# Mutating a nanobody against Sphingomonas thymidylate synthase

The target is thymidylate synthase from an unclassified Sphingomonas, possibly just one domain of it.

Target sequence: MLIHRQGEWLSAVIGSQSVMMSTETGNYLSLSRIGSRIWELIAQPISLSALCDRLMQDFDVHPDLCRTEVEAFLQALVKHQAVSLSSAAG

Starting nanobody: QVQLQESGGGLVQPGGSLRLSCAASGRTSGGYVMSWFRQAPGKEREFVATALKLIDTTFYADSVQGRFTVSRDNAKNTVYLQMNSLKPEDTAVYYCAIRLLGSSPGVYDYWGQGTQVTVSS

Modelled complex:
């Protein structure tokens, strides 16, 4: 499963958080430190497993917790049309 | 095994507020995703809110966005749901649910007994 950024989004740091705003819909998302790192790491298409590996290097977290929460976060990004997910055919 | 204790339900007038709590105990080491759901009479159970621990982010159903706030107390393994500006359509049994590490995406392993919230004049 590959993770792709979708849509046109602007980002800025406000205080200790990042904010993303869609230029297409006007919707915005506030991102925590780890959420912002996820957004950076998906600048190019990346698999869920590779994303989790990078986060474990950055944050020393348990693999299953990382996967569980990353999946929930990506579902929210899909809902906001910031991410699309694709799988290998078959 | 994991046990969930919900509390804070009750009867309130429209425009009122309630705060629900869900405490998790048992084998919760290693992490989990804890979410709030609700089920009104004659309707399917629906997602309400979640607060992610690692990513430190909250999500809400569209119907409650801006009125409900989910928060965590990690030291107590407890999640709260602050419900403001309550409406009659918020009347439901509210459930806390946990998805453990290693479970299938979107599948919740443990559910609380539920707490009744009634919004009525």
């Amino acid at each position: 499963m590959l993770i792709h950024r979708q849509g046109e989004w602007l980002s800025a740091v406000i205080g200790s958080q990042s904010v993303m705003m869609s230029t297409e819909t006007g919707n915005y998302l506030s991102l925590s430190r780890i959420g912002s790192r996820i957004w950076e790491l998906i600048a190019q298409p990346i698999s869920l497993s590779a994303l989790c590996d990078r986060l474990m290097q950055d944050f020393d977290v348990h693999p299953d917790l990382c996967r569980t929460e990353v999946e929930a976060f990506l579902q929210a990004l899909v809902k906001h049309q910031a991410v699309s997910l694709s799988s290998a055919a078959g | 095994q994991v046990q969930l204790q919900e509390s804070g339900g009750g009867l309130v007038q429209p425009g009122g507020s309630l705060r629900l709590s869900c405490a998790a105990s048992g084998r919760t080491s290693g992490g989990y995703v804890m979410s709030w759901f609700r089920q009104a009479p004659g309707k399917e159970r629906e997602f309400v809110a979640t607060a992610l621990k690692l990513i430190d982010t909250t999500f809400y159903a569209d119907s409650v966005q801006g009125r409900f706030t989910v928060s965590r107390d990690n030291a107590k393994n407890t999640v709260y749901l602050q419900m403001n500006s309550l409406k009659p359509e918020d009347t439901a049994v509210y459930y806390c649910a946990i998805r453990l590490l290693g479970s299938s995406p979107g599948v919740y392993d443990y559910w609380g007994q539920g707490t009744q919230v009634t919004v009525s004049s």

All structures and binding effects here are predicted rather than measured, and may be mistaken.

## CDR2 and the surface around target F73

Q: Binder T57 (numbered sequentially along the chain) only grazes target S32 and F73. Claim: T57Q is predicted to bind better than its parent, meaning the best design so far. Agree or disagree?

A: Agree; predicted binding is far better, and this mutant becomes the parent. Q57 hydrogen-bonds to the backbone of target S30 and S32 and packs against L31 and F73, although binder L54 loses target I34. Glutamine's extra length probably brings its amide within reach of that backbone.

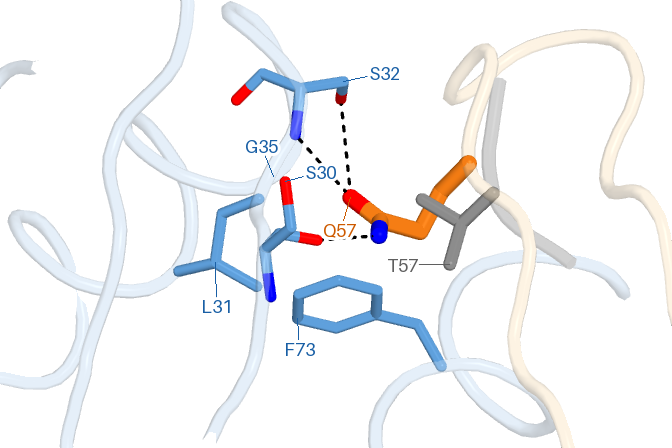
T57Q beside target S30, L31, S32 and F73, with the old side chain gray, the new one orange and target residues blue. In every panel, a dashed line is a polar contact in that particular model; the discussion ignores those that don't recur across predictions.

Q: Binder I55 packs against target I34, I38, E69, V70 and F73, with backbone hydrogen bonds to S32 and E69. Does I55L compromise predicted binding?

A: No, it roughly matches the parent, which stays. Leucine keeps all these contacts, though binder L101 loses target R67. This mostly hydrophobic site seems to accept either isomer.

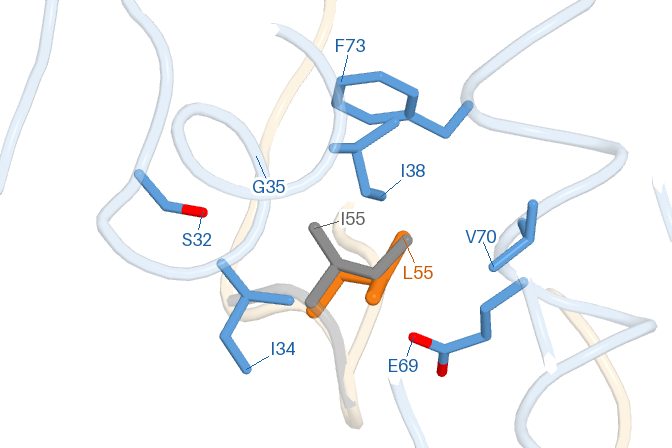
I55L among target S32, I34, I38, E69, V70 and F73.

Q: Binder L52 rests against target F73. Assess whether L52H damages predicted binding.

A: It does, severely. No reliable pose emerges, so the cause is uncertain, but a polar imidazole may be a poor substitute for leucine beside that aromatic ring.

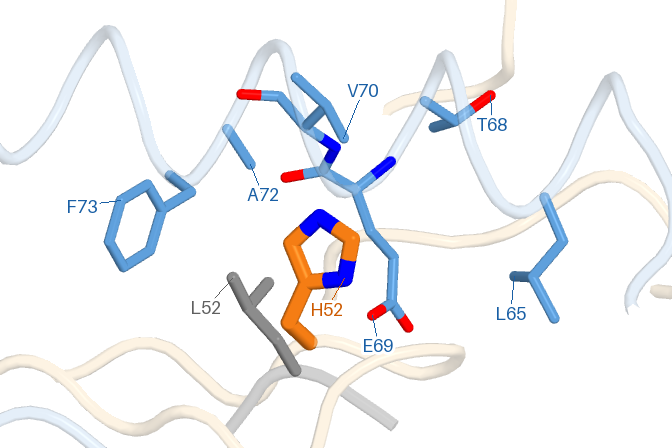
L52H, overlaid on the parent's pose, near target E69, A72 and F73.

Q: Binder Q57 hydrogen-bonds to target S30 and S32 and lies against L31 and F73. Pick the word for Q57I's predicted binding: stronger or weaker?

A: Much weaker, with no trustworthy pose. Isoleucine's side chain cannot form hydrogen bonds, suggesting that hydrophobic contact alone is insufficient here.

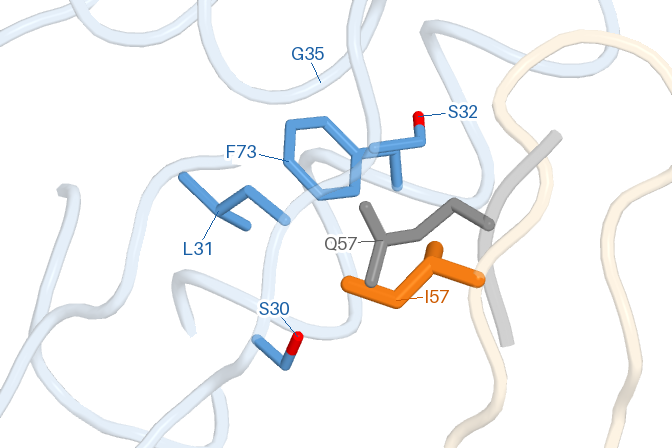
Q57I near target S30, L31, S32 and F73.

## CDR1, the CDR2 backbone and CDR3

Q: Binder G31, in CDR1, brushes target D64, L65 and T68. Claim: G31T improves on the parent's predicted binding. Agree or disagree?

A: Disagree; it is about equal, and the parent stays. Threonine merely skims target L65, so it apparently adds little at this edge of the interface.

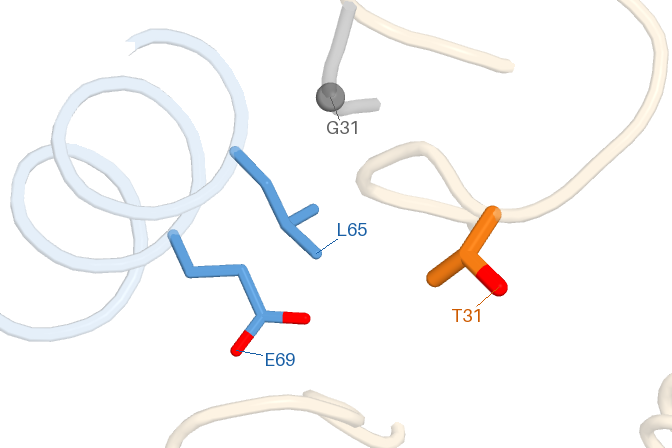
G31T near target L65 and E69, with the parent overlaid on the mutant's pose.

Q: Binder L54 packs against target V61, L65, C66 and E69, and its backbone hydrogen-bonds to E69. Does L54P compromise predicted binding?

A: Yes, greatly, and the model finds no convincing pose. Proline lacks a backbone NH and has little reach, so it probably sacrifices both the hydrogen bond and much of the packing.

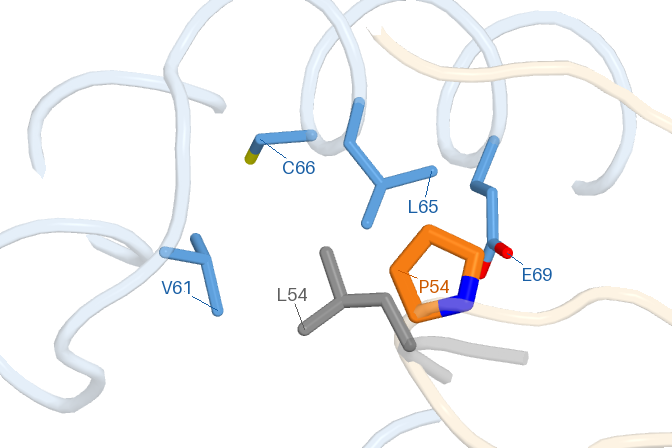
L54P, overlaid on the parent's pose, beside target V61, L65, C66 and E69.

Q: Binder I55 fills its hydrophobic site while its backbone bonds to target S32 and E69. Assess whether I55P damages predicted binding.

A: It does; binding suffers heavily, and the pose is unresolved. Unlike leucine, proline removes the backbone NH and restricts the loop's shape, which probably disrupts that bonding.

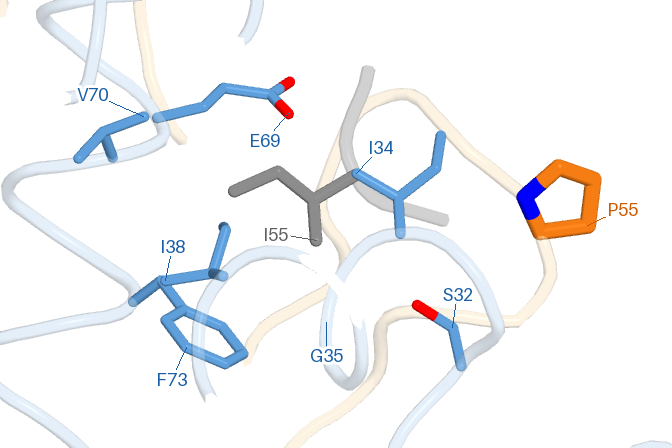
I55P, overlaid on the parent's pose, among target S32, I34, I38, E69, V70 and F73.

Q: Binder S104, in CDR3, makes no lasting contact with the target. Is S104Q predicted to bind more strongly or more weakly?

A: Neither; it is about level with the parent, which is kept. Glutamine finds no stable partner either, presumably because it too remains in solvent.

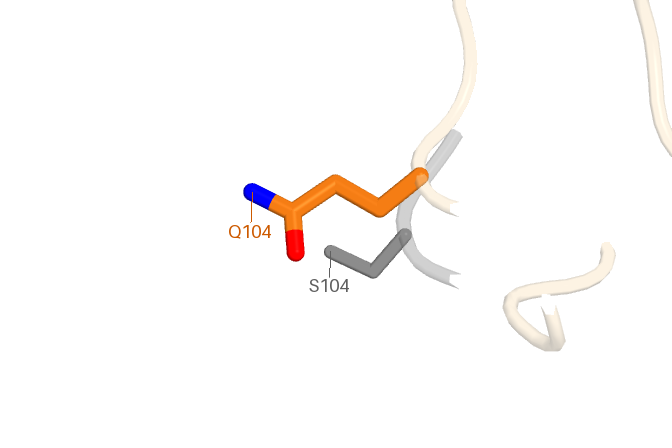
S104Q, with no target residue near enough to draw.

## Binder positions 54 and 59

Q: Binder L54 sits against target V61, L65, C66 and E69. Claim: L54F is predicted to be a better binder than the parent. Agree or disagree?

A: Agree, by a wide margin. F54 keeps the backbone bond to target E69 and packs against V61, L65 and C66, now also reaching I34 and the target's F59. The larger ring seems to fill this hydrophobic pocket more completely. The new parent carries T57Q and L54F.

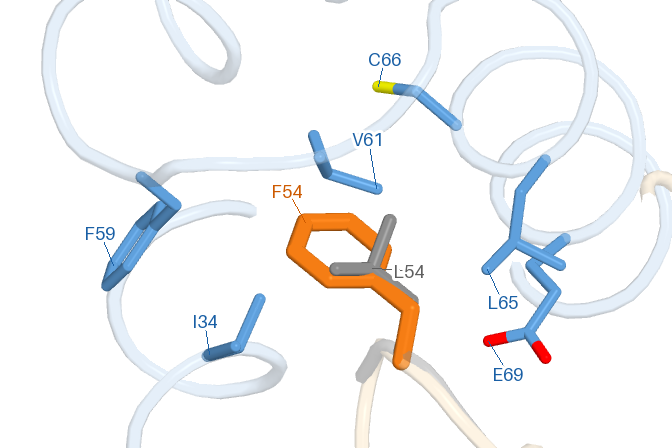
L54F among target I34, F59, V61, L65, C66 and E69.

Q: The binder's own F59, in CDR2, packs against target F73 and A76. Does F59N compromise predicted binding?

A: Yes, badly. Asparagine keeps target A76 but loses F73. A small polar amide probably cannot replace the contact between two aromatic rings.

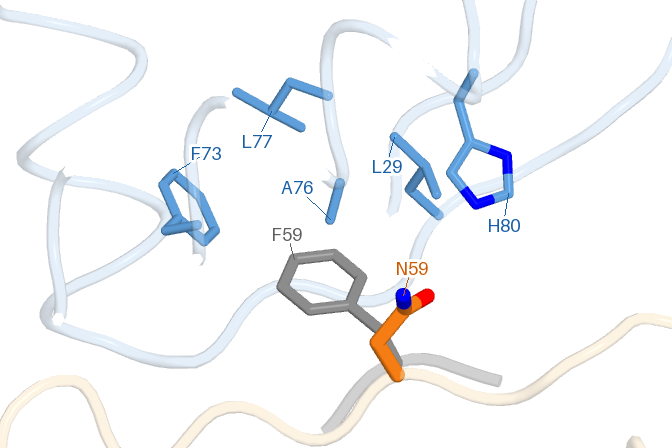
Binder F59N near target L29, F73, A76 and H80.

Q: Binder F54 occupies the pocket formed by target I34, F59, V61, L65 and C66. Assess whether F54I damages predicted binding.

A: It does, and the loss is large. Isoleucine touches target V61, L65 and E69 and retains the backbone bond, but misses I34, F59 and C66. Size and shape appear to matter as well as hydrophobicity.

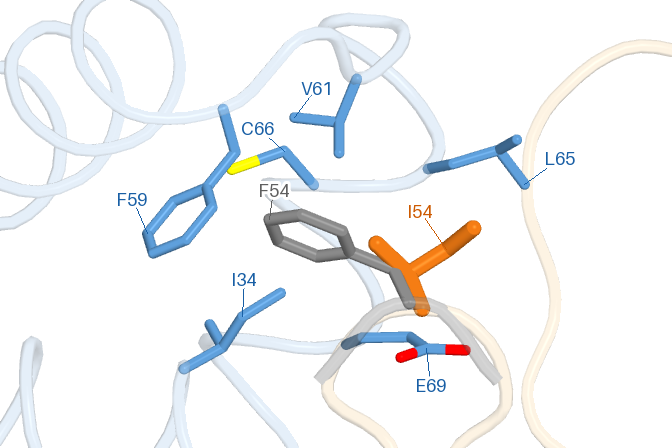
F54I among target I34, F59, V61, L65, C66 and E69.

Q: Binder F59 lies against target F73 and A76. Pick the word for F59Y's predicted binding: stronger or weaker?

A: Far weaker. Tyrosine holds target A76 but leaves F73. Its added hydroxyl may fit poorly on this nonpolar patch and displace the ring.

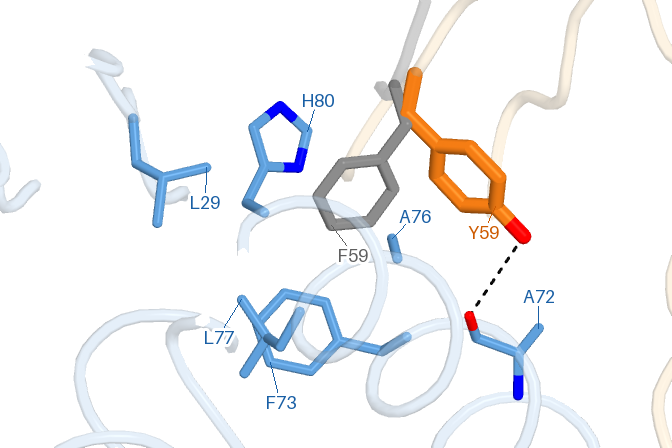
Binder F59Y near target L29, F73, A76, L77 and H80.

## The CDR3 edge and CDR2 side chains

Q: Binder P105, in CDR3, packs against target Q75. Claim: P105A has better predicted binding than the parent. Agree or disagree?

A: Disagree; it is worse. Alanine keeps the packing and gains a backbone hydrogen bond to target Q75, while binder L101 loses target R67. The contacts do not clearly explain the decline; proline may help stiffen the loop.

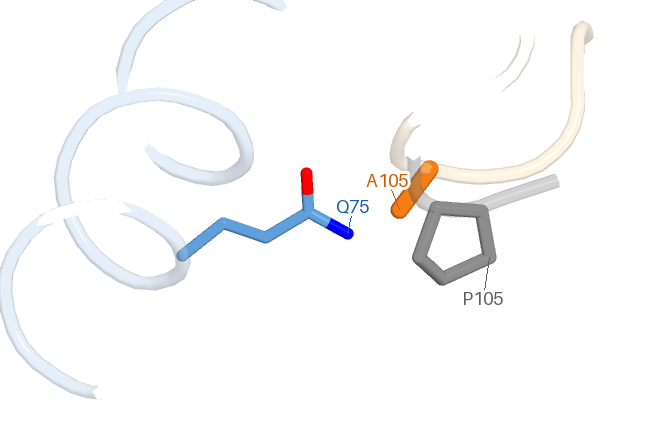
P105A beside target Q75.

Q: Binder Q57 bonds to the backbone of target S30 and S32 and packs against L31 and F73. Does Q57S compromise predicted binding?

A: Yes, it does. Serine still hydrogen-bonds to target S32 but loses S30, L31 and F73. Like the original threonine, it seems suitably polar but too short.

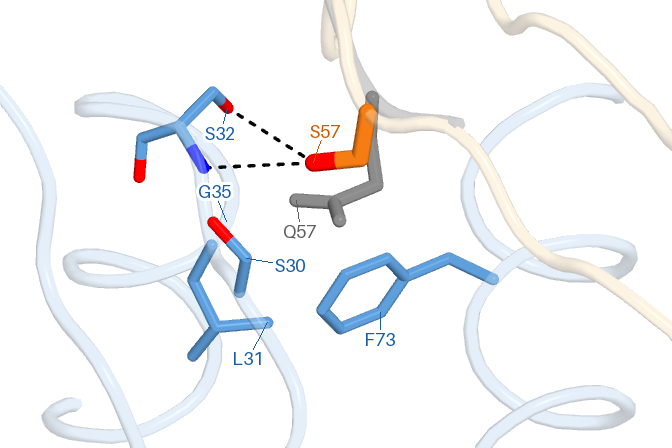
Q57S near target S30, L31, S32 and F73.

Q: Binder F54 is surrounded by target I34, F59, V61, L65 and C66. Assess whether F54K damages predicted binding.

A: It does, drastically, leaving no dependable pose. Burying lysine's charge in this hydrophobic pocket is probably costly, even with acidic target E69 nearby.

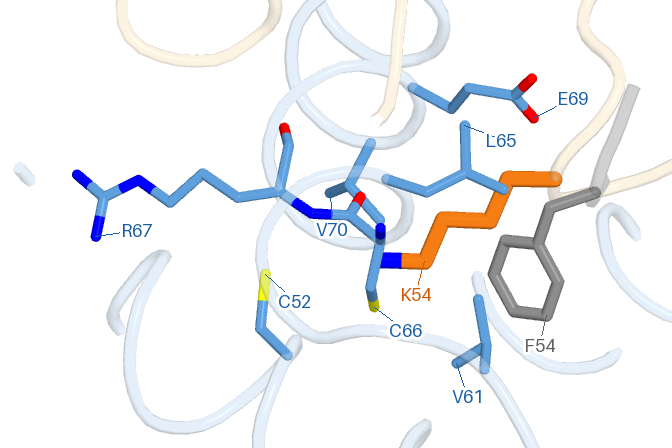
F54K, overlaid on the parent's pose, near target V61, L65, C66 and E69.

Q: Binder F59 contacts target F73 and A76. Is F59W's predicted binding stronger or weaker?

A: Weaker, though the drop is smaller than with asparagine or tyrosine. Tryptophan keeps both contacts and adds target A72, so contacts alone do not explain the loss. Its bulkier ring may fit less comfortably.

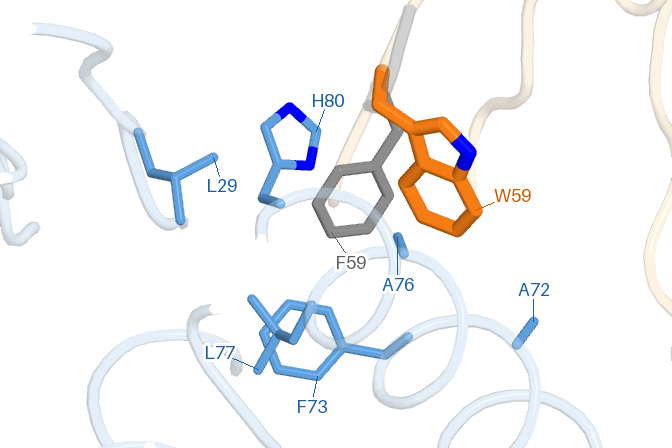
Binder F59W near target A72, F73, A76 and H80.

Q: Binder F54 packs against target I34, F59, V61, L65 and C66. Claim: F54N is predicted to outdo the parent. Agree or disagree?

A: Disagree; it is far worse, and no credible pose appears. Asparagine is likely too small and too polar for this pocket.

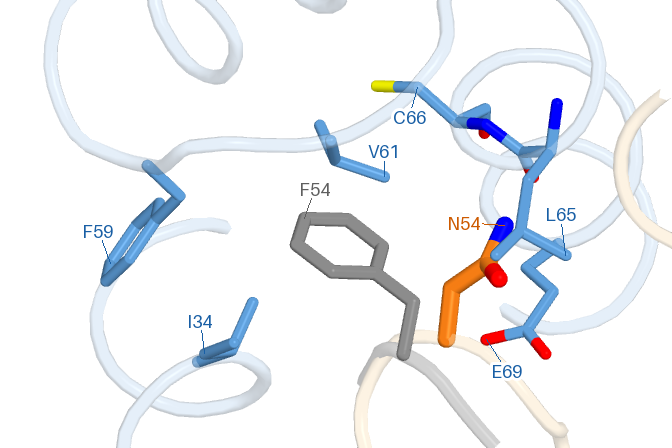
F54N, overlaid on the parent's pose, among target I34, F59, V61, L65 and C66.

Q: Binder F59 rests on target F73 and A76. Does F59S compromise predicted binding?

A: Yes, sharply. Serine loses target F73 and scarcely reaches A76, and binder P105 loses target Q75. So small a side chain probably leaves the patch uncovered.

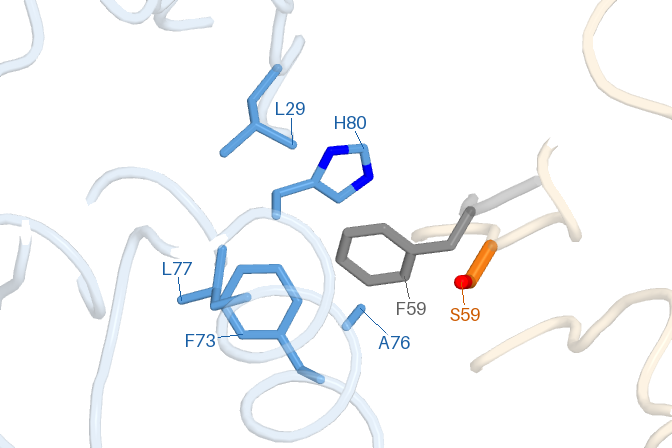
Binder F59S near target L29, F73, A76 and H80.

## The whole interface

The best design carries T57Q and L54F. It is predicted to bind far better than the starting nanobody, with a confidently modelled interface.

Final sequence: QVQLQESGGGLVQPGGSLRLSCAASGRTSGGYVMSWFRQAPGKEREFVATALKFIDQTFYADSVQGRFTVSRDNAKNTVYLQMNSLKPEDTAVYYCAIRLLGSSPGVYDYWGQGTQVTVSS

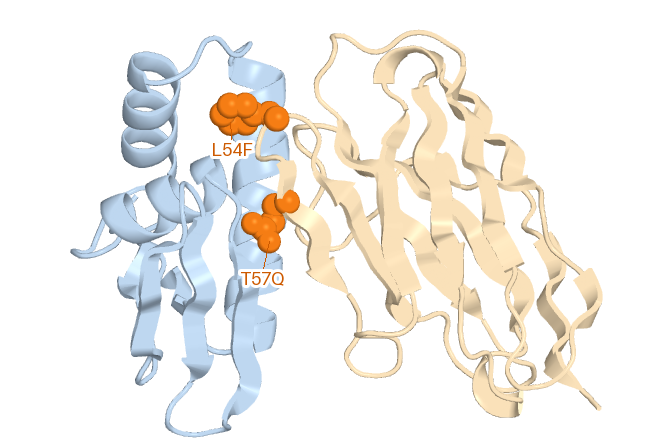
The final complex, with the target pale blue, the binder pale orange and the mutated side chains as orange spheres.

The predictions favor an interface carried mainly by CDR2. Binder position 54 prefers phenylalanine, filling the pocket of target I34, F59, V61, L65 and C66. Position 55 takes isoleucine or leucine, and the backbone of binder residues 53 to 55 hydrogen-bonds to target E69. Position 57 favors glutamine, long and polar enough to bond to the backbone of target S30 and S32. Binder L52 and F59 join I55 and Q57 around target F73, with phenylalanine the best residue tried at 59.

Outside CDR2, binder P105 is preferred over alanine against target Q75, while positions 31 and 104 tolerate the mutations tried. Binder V33, L101 and the salt bridge from R99 to target E71 add contacts whose importance remains untested.

The predictions argue against proline at 54 or 55, smaller or charged residues at 54, histidine at 52, short or purely hydrophobic side chains at 57, and polar or bulkier replacements at 59.